Researcher: The target is a glutaredoxin domain-containing protein from Mucoromycota.

Target sequence: MAAKIESEVQALIADNGIVVFSKTYCPYCTQAKKYLKELGVWDKVVVVELDERDDGSQVQNYLLQFTKQRTVPNIFIAQKHIGGCSDLLGLDKKELSDLLAKL

Starting binder: SEEELREIREYIRQFLKMFRRLARENAGNPRFRPSDMDPFDVAMFARFFAENPKARRRLEEIAKTIRHRRVKAMAEYILEKAYALL

Structure prediction before any mutation:
Amino acid sequence: MAAKIESEVQALIADNGIVVFSKTYCPYCTQAKKYLKELGVWDKVVVVELDERDDGSQVQNYLLQFTKQRTVPNIFIAQKHIGGCSDLLGLDKKELSDLLAKL
Amino acid sequence: SEEELREIREYIRQFLKMFRRLARENAGNPRFRPSDMDPFDVAMFARFFAENPKARRRLEEIAKTIRHRRVKAMAEYILEKAYALL
């Protein structure tokens, strides 16, 4: 099943402008989603709620291997790994604008 | 503010919903303990409550009244970890 998880995660990142790996009960995930809505890009966002999947821990383990980050939110924009909530909120204006322009 | 308090209540509702789900999923496992929760979730919860004293105090109030032993134990475990960060 590791190959299936790797394939699914890579396809999500490749096929979508913004991917947020999330848990429904995580306040930092809620904060990141709110920020993305405020930026006006919510229509580009795919959310993967790991706590609603039986294989959520395995997805998190793959993300740890792939990105060095196991924590949620785990955020990708334009196929680039952004990081967590603080990394998203901490992007400077030019970097954020450049990323959003690729969408 | 009232918006802040509403947000705090919603966050705590989601935490308790997750704790109740974990208790249900582990009803057949008498060895389940709060320390079996995902350690990254525990660290995230602990950080959140350490950084948000109004939310921490609200969870403390609720934990005193929780009847479900395992849900109460998970809430107390998170509070313990939050206080360790202060």
């Amino acid at each position: 099943m590791a190959a299936k998880i790797e394939s699914e995660v890579q396809a999500l990142i490749a096929d979508n402008g913004i991917v947020v790996f999330s848990k429904t009960y995580c306040p930092y995930c809620t904060q990141a989603k709110k920020y993305l809505k405020e930026l006006g890009v919510w229509d580009k966002v795919v959310v993967v709620e790991l706590d609603e999947r039986d294989d959520g821990s395995q997805v998190q383990n793959y993300l740890l291997q792939f990105t060095k980050q196991r924590t949620v939110p785990n955020i990708f924009i334009a196929q680039k790994h952004i990081g967590g909530c603080s990394d998203l909120l901490g992007l400077d204006k030019k970097e954020l604008s450049d990323l959003l322009a690729k969408l | 503010s009232e918006e802040e308090l509403r947000e705090i209540r919603e966050y705590i509702r989601q935490f308790l919903k997750m704790f109740r789900r974990l208790a249900r999923e582990n009803a057949g496992n008498p060895r389940f303990r709060p320390s079996d929760m995902d350690p990254f979730d525990v660290a995230m919860f602990a950080r959140f409550f350490a950084e948000n004293p109004k939310a921490r105090r609200r969870l403390e109030e609720i934990a005193k009244t929780i009847r479900h032993r395992r849900v109460k134990a998970m809430a107390e475990y998170i509070l313990e970890k939050a206080y360790a960060l202060l």

Modeller: Every structure and binding outcome here is a prediction, with no experimental measurement behind it.

Researcher: In the binder, Arg21 forms a salt bridge with target Asp51, Phe45 rests against target Tyr25, and Arg47 lies against target Tyr28 and hydrogen-bonds to it. Suppose someone changes Arg21 to Glu, Phe45 to Tyr and Arg47 to Lys. Would that be an upgrade?

Modeller: No, a predicted downgrade, with no reliable bound arrangement. Glu21 may repel target Asp51, but the three substitutions cannot be separated here. The start remains the running best.

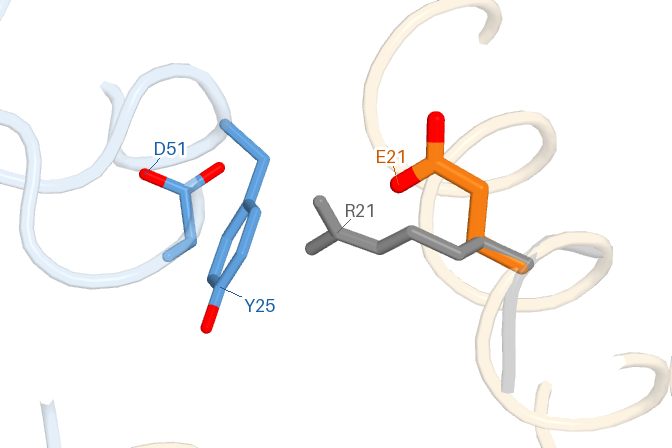
Arg21 to Glu, overlaid on the earlier pose, shows the old side chain in gray, the new in orange, and target Tyr25 and Asp51 in blue. Each close-up shows one of several predicted models, with close polar atoms joined by dashes; the text follows the consensus of the predictions, so the two can differ.

Researcher: Binder Tyr11, in the first helix, touches target Pro27 and Thr30, while Phe40, in the second, meets target Arg70. Is a variant with Tyr11 to Asp and Phe40 to Tyr worth pursuing?

Modeller: Yes, it is predicted to bind far better and becomes the running best. Asp11 keeps only the Pro27 contact, and Tyr40 still meets Arg70. These contacts don't explain the gain, and neither substitution can be credited alone.

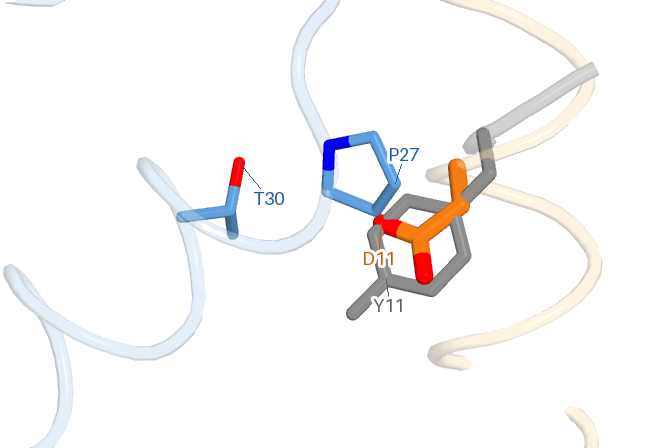
Tyr11 to Asp is shown with target Pro27 and Thr30.

Researcher: Binder Phe15 now only grazes target Tyr25. Does binding rise after Phe15 to Glu?

Modeller: No, predicted binding falls steeply, and the binder's placement becomes uncertain. So slight a contact hardly explains that. Perhaps this hydrophobic residue supports the binder's own helix packing, where a charge would be costly.

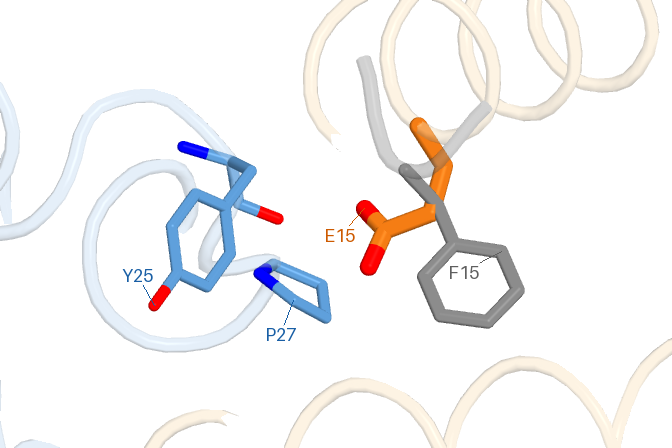
Phe15 to Glu is shown with target Tyr25 and Pro27.

Researcher: Binder Phe48, in the second helix, covers target Pro27 and Tyr28. Would Phe48 to Val be an upgrade?

Modeller: No, a large computed downgrade, with no convincing complex. Valine is probably too short to replace an aromatic face lying across those two rings.

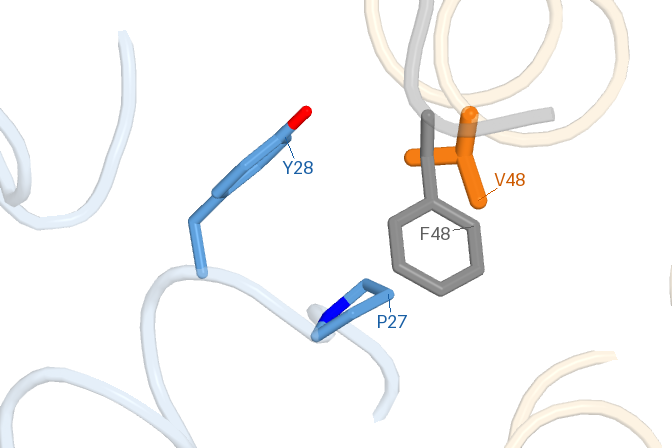
Phe48 to Val is shown with target Pro27 and Tyr28.

Researcher: Binder Met18, in the first helix, leans on target Tyr25. Is Met18 to His worth pursuing?

Modeller: Yes, it is expected to bind better and joins the running best. His18 keeps the Tyr25 contact and binder Met44 gains one, although binder Asp38 loses its salt bridge to target Arg70. The histidine ring may allow a snugger fit around the tyrosine.

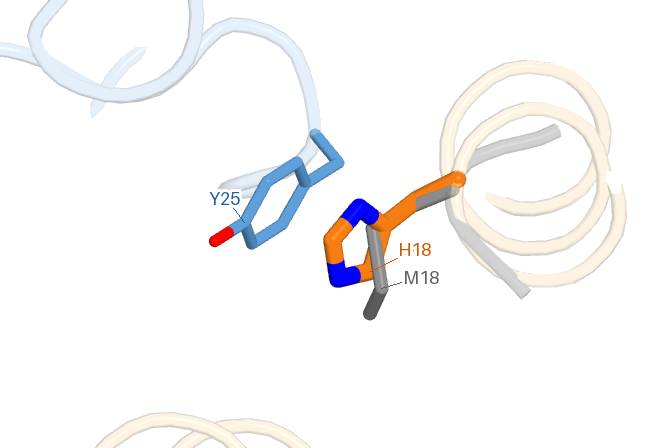
Met18 to His is shown with target Tyr25.

Researcher: Binder Asp41, in the second helix, forms a salt bridge with target Lys23, and both touches and hydrogen-bonds to target Tyr25. Does binding rise after Asp41 to Met?

Modeller: No, modelled binding falls sharply. Met41 still touches Tyr25, but both polar links vanish, as does binder Asp38's bridge to Lys23. Binder Phe45 gains contact with target Pro27, and binder Glu3 nears the like-charged target Glu38. Hydrophobic contact apparently cannot replace the polar network.

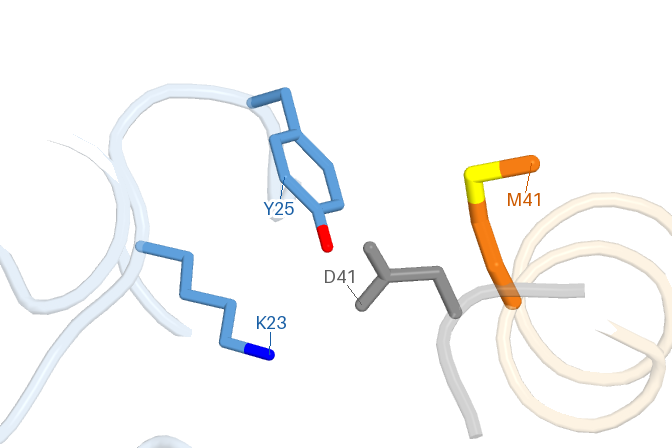
Asp41 to Met is shown with target Lys23 and Tyr25.

Researcher: Suppose that same partner of Lys23 and Tyr25 changes from Asp41 to Asn. Would that be an upgrade?

Modeller: No, a large predicted downgrade. Asn41 keeps both the contact and the hydrogen bond with Tyr25, yet target Lys23 loses its bridges to binder positions 41 and 38. Since asparagine is similar in size but neutral, the charge seems to be what matters.

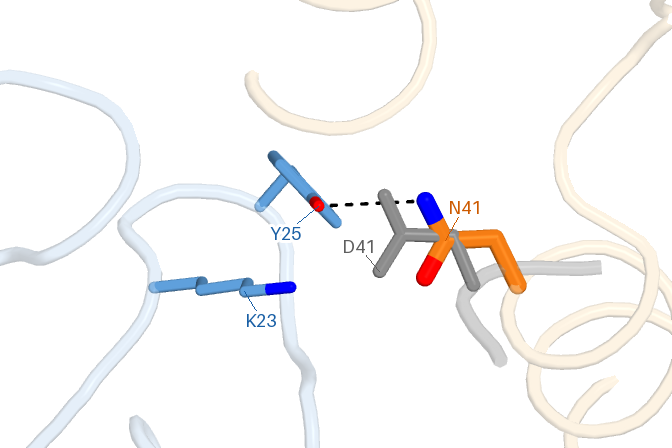
Asp41 to Asn is shown with target Lys23 and Tyr25.

Researcher: Asp38, in a binder loop, shares target Lys23 with Asp41. Is Asp38 to Met with Asp41 to Glu worth pursuing?

Modeller: No, it is predicted to bind far worse, and no dependable pose emerges. Removing one carboxylate and extending the other's reach may disrupt the lysine pairing, though either could be responsible.

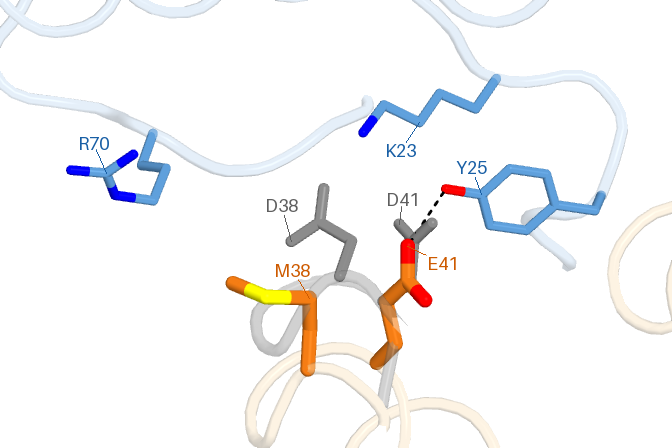
Asp41 to Glu and Asp38 to Met are shown with target Lys23, Tyr25 and Arg70.

Researcher: Binder Phe45 sits against target Tyr25. Does binding rise after Phe45 to Tyr alone?

Modeller: No, computed binding falls a long way. Tyr45 still touches Tyr25, so the contacts offer no explanation. One possibility is that the added hydroxyl is buried without a partner.

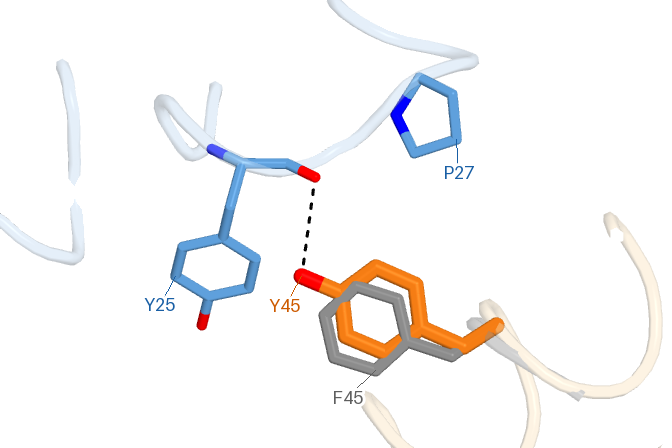
Phe45 to Tyr is shown with target Tyr25 and Pro27.

Researcher: Back at binder Asp41, which links target Lys23 and Tyr25, would Asp41 to Gly be an upgrade?

Modeller: No, a large modelled downgrade, with no well-defined docking. Glycine offers neither partner a side chain and may also loosen the helix.

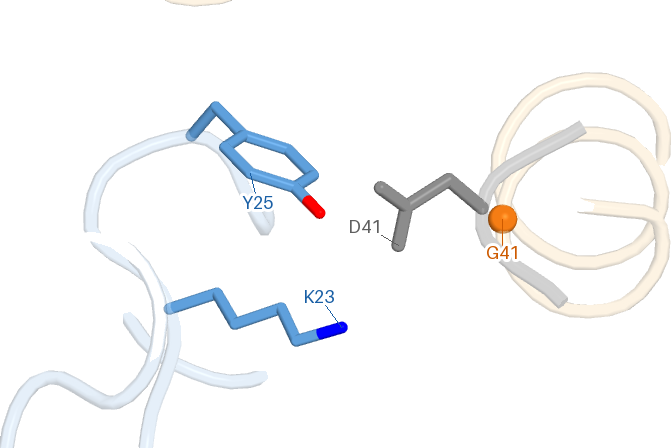
Asp41 to Gly is shown with target Lys23 and Tyr25.

Researcher: Binder Phe48 contacts target Pro27 and Tyr28, and binder Glu51 hydrogen-bonds to that tyrosine. Is Phe48 to Leu with Glu51 to Ile worth pursuing?

Modeller: No, it is expected to bind far worse and cannot be placed reliably. Leucine lacks the aromatic face, and isoleucine's side chain cannot hydrogen-bond. Either loss could contribute.

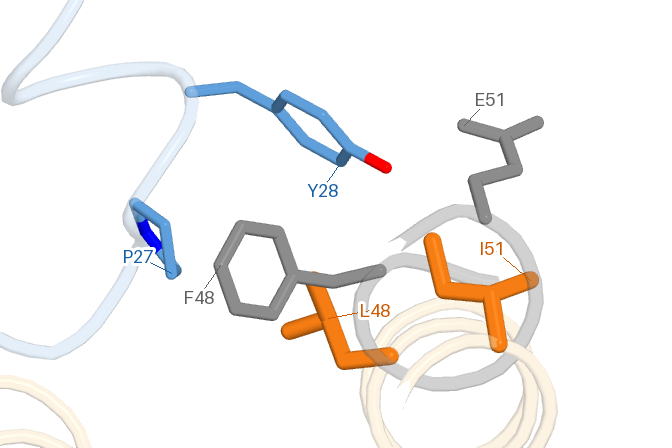
Phe48 to Leu and Glu51 to Ile are shown with target Pro27 and Tyr28.

Researcher: Binder Asp11 touches target Pro27, Phe45 meets target Tyr25, and Phe48 spans target Pro27 and Tyr28. Does binding rise after Asp11 to Ile, Phe45 to Trp and Phe48 to Ile?

Modeller: No, predicted binding drops heavily, leaving no trustworthy pose. Tryptophan may crowd its site while Ile48 underfills its own, but no single cause is isolated.

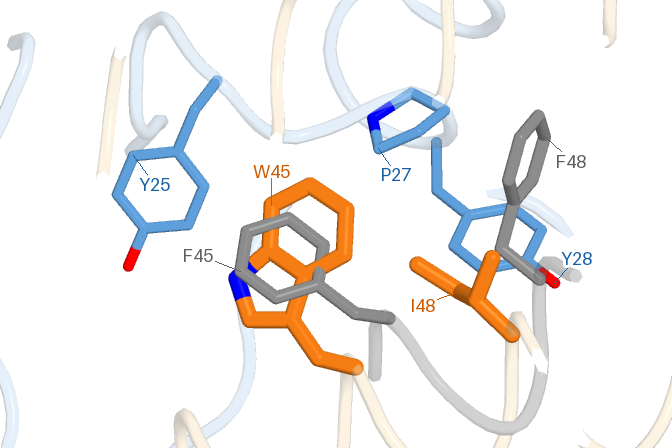
Phe48 to Ile and Phe45 to Trp are shown with target Tyr25, Pro27 and Tyr28.

Researcher: Binder Gln14, in the first helix, lies against target Tyr25. Would Gln14 to Arg be an upgrade?

Modeller: Yes, a predicted upgrade, carried into the running best. Arg14 only brushes target Thr24, Tyr25 and Thr30. Its longer reach may help, though such light contacts don't establish why.

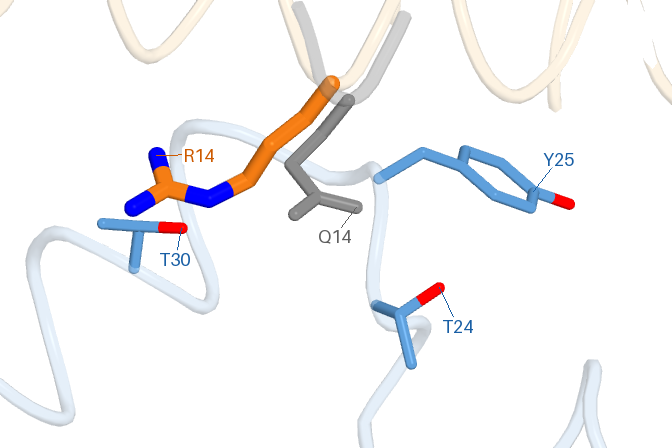
Gln14 to Arg is shown with target Thr24, Tyr25 and Thr30.

Researcher: Binder Arg47, in the second helix, rests on target Tyr28. Is Arg47 to Pro worth pursuing?

Modeller: No, it is computed to bind far worse. Pro47 scarcely reaches Tyr28 and, lacking a backbone amide hydrogen, probably distorts the helix that carries much of the interface.

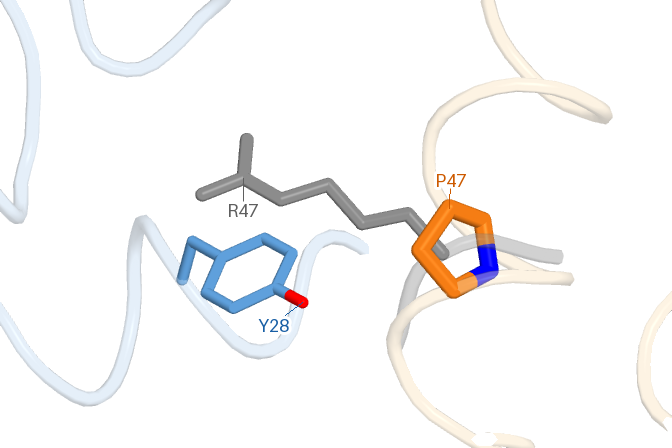
Arg47 to Pro is shown with target Tyr28.

Researcher: Binder His18 touches target Tyr25, while binder Met44 spans target Tyr25, Cys26, Pro27 and Tyr28. Does binding rise after His18 to Leu and Met44 to Val?

Modeller: No, modelled binding falls greatly, and the arrangement is uncertain. Short, branched valine probably cannot follow that stretch as methionine does, though losing the histidine may also matter.

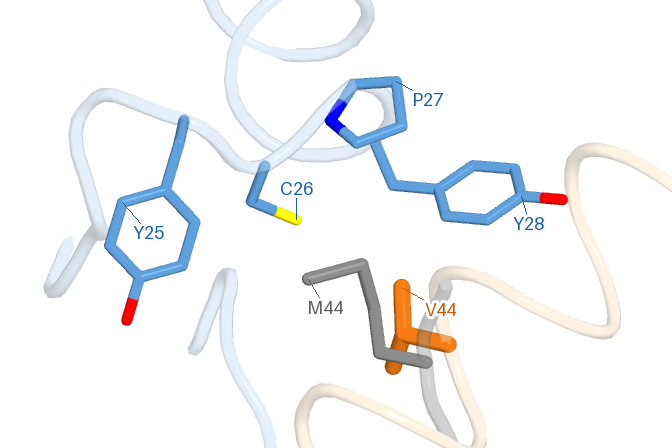
Met44 to Val is shown with target Tyr25, Cys26, Pro27 and Tyr28.

Researcher: In the binder, Asp11 touches target Pro27, Phe15 has no consistent target partner, and Tyr40 lies against target Arg70. Would Asp11 to Val, Phe15 to Met and Tyr40 to Asp together be an upgrade?

Modeller: Yes, a predicted upgrade, and the new running best. Val11 contacts Pro27, Met15 grazes target Tyr25, and Asp40 forms a salt bridge with Arg70 while touching target Thr71. Binder Arg14 also gains a hydrogen bond to target Thr24's backbone. The new charge pair plausibly helps, but its share is unknown.

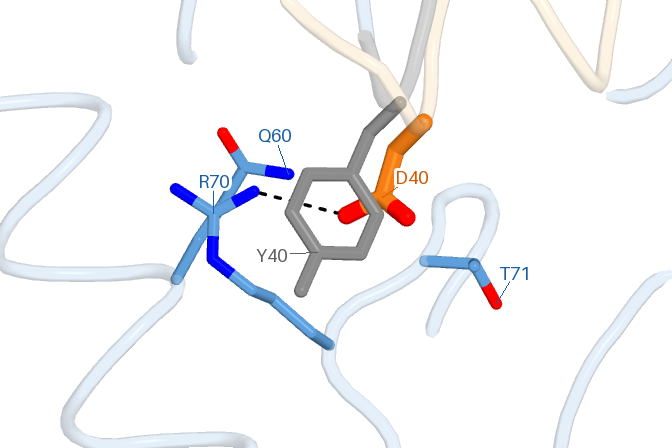
Tyr40 to Asp is shown with target Gln60, Arg70 and Thr71.

Researcher: Which design ranks best overall?

Modeller: That variant, which is predicted to bind far better than the start. It carries Tyr11 to Val, Gln14 to Arg, Phe15 to Met, Met18 to His and Phe40 to Asp.

Final binder: SEEELREIREVIRRMLKHFRRLARENAGNPRFRPSDMDPDDVAMFARFFAENPKARRRLEEIAKTIRHRRVKAMAEYILEKAYALL

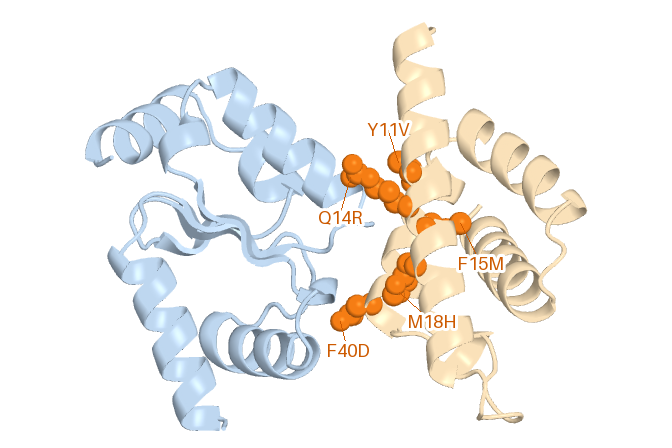
The final complex shows the target in pale blue and the binder in pale orange, with side chains that differ from the start as orange spheres.

Researcher: What does this target want from a binder?

Modeller: The predictions favor close packing around target Tyr25 through Tyr28, supplied by flexible Met44, aromatic Phe45 and Phe48, and His18 on the binder. Beside that patch, they favor negative charge facing target Lys23 and Arg70. Binder Asp41 has the clearest support, with Asp38 and Asp40 completing the network. Around the edge, binder Arg14 reaches the target backbone, Val11 meets target Pro27, Arg47 and Glu51 engage target Tyr28, and Glu3 and Glu7 pair with target Lys34.

In the binder, the predictions disfavor neutralizing position 41, adding a hydroxyl at 45, shrinking 48, or placing glutamate at 15 or proline at 47. Shortening Met44 also looks risky, though that evidence comes only from a combined variant.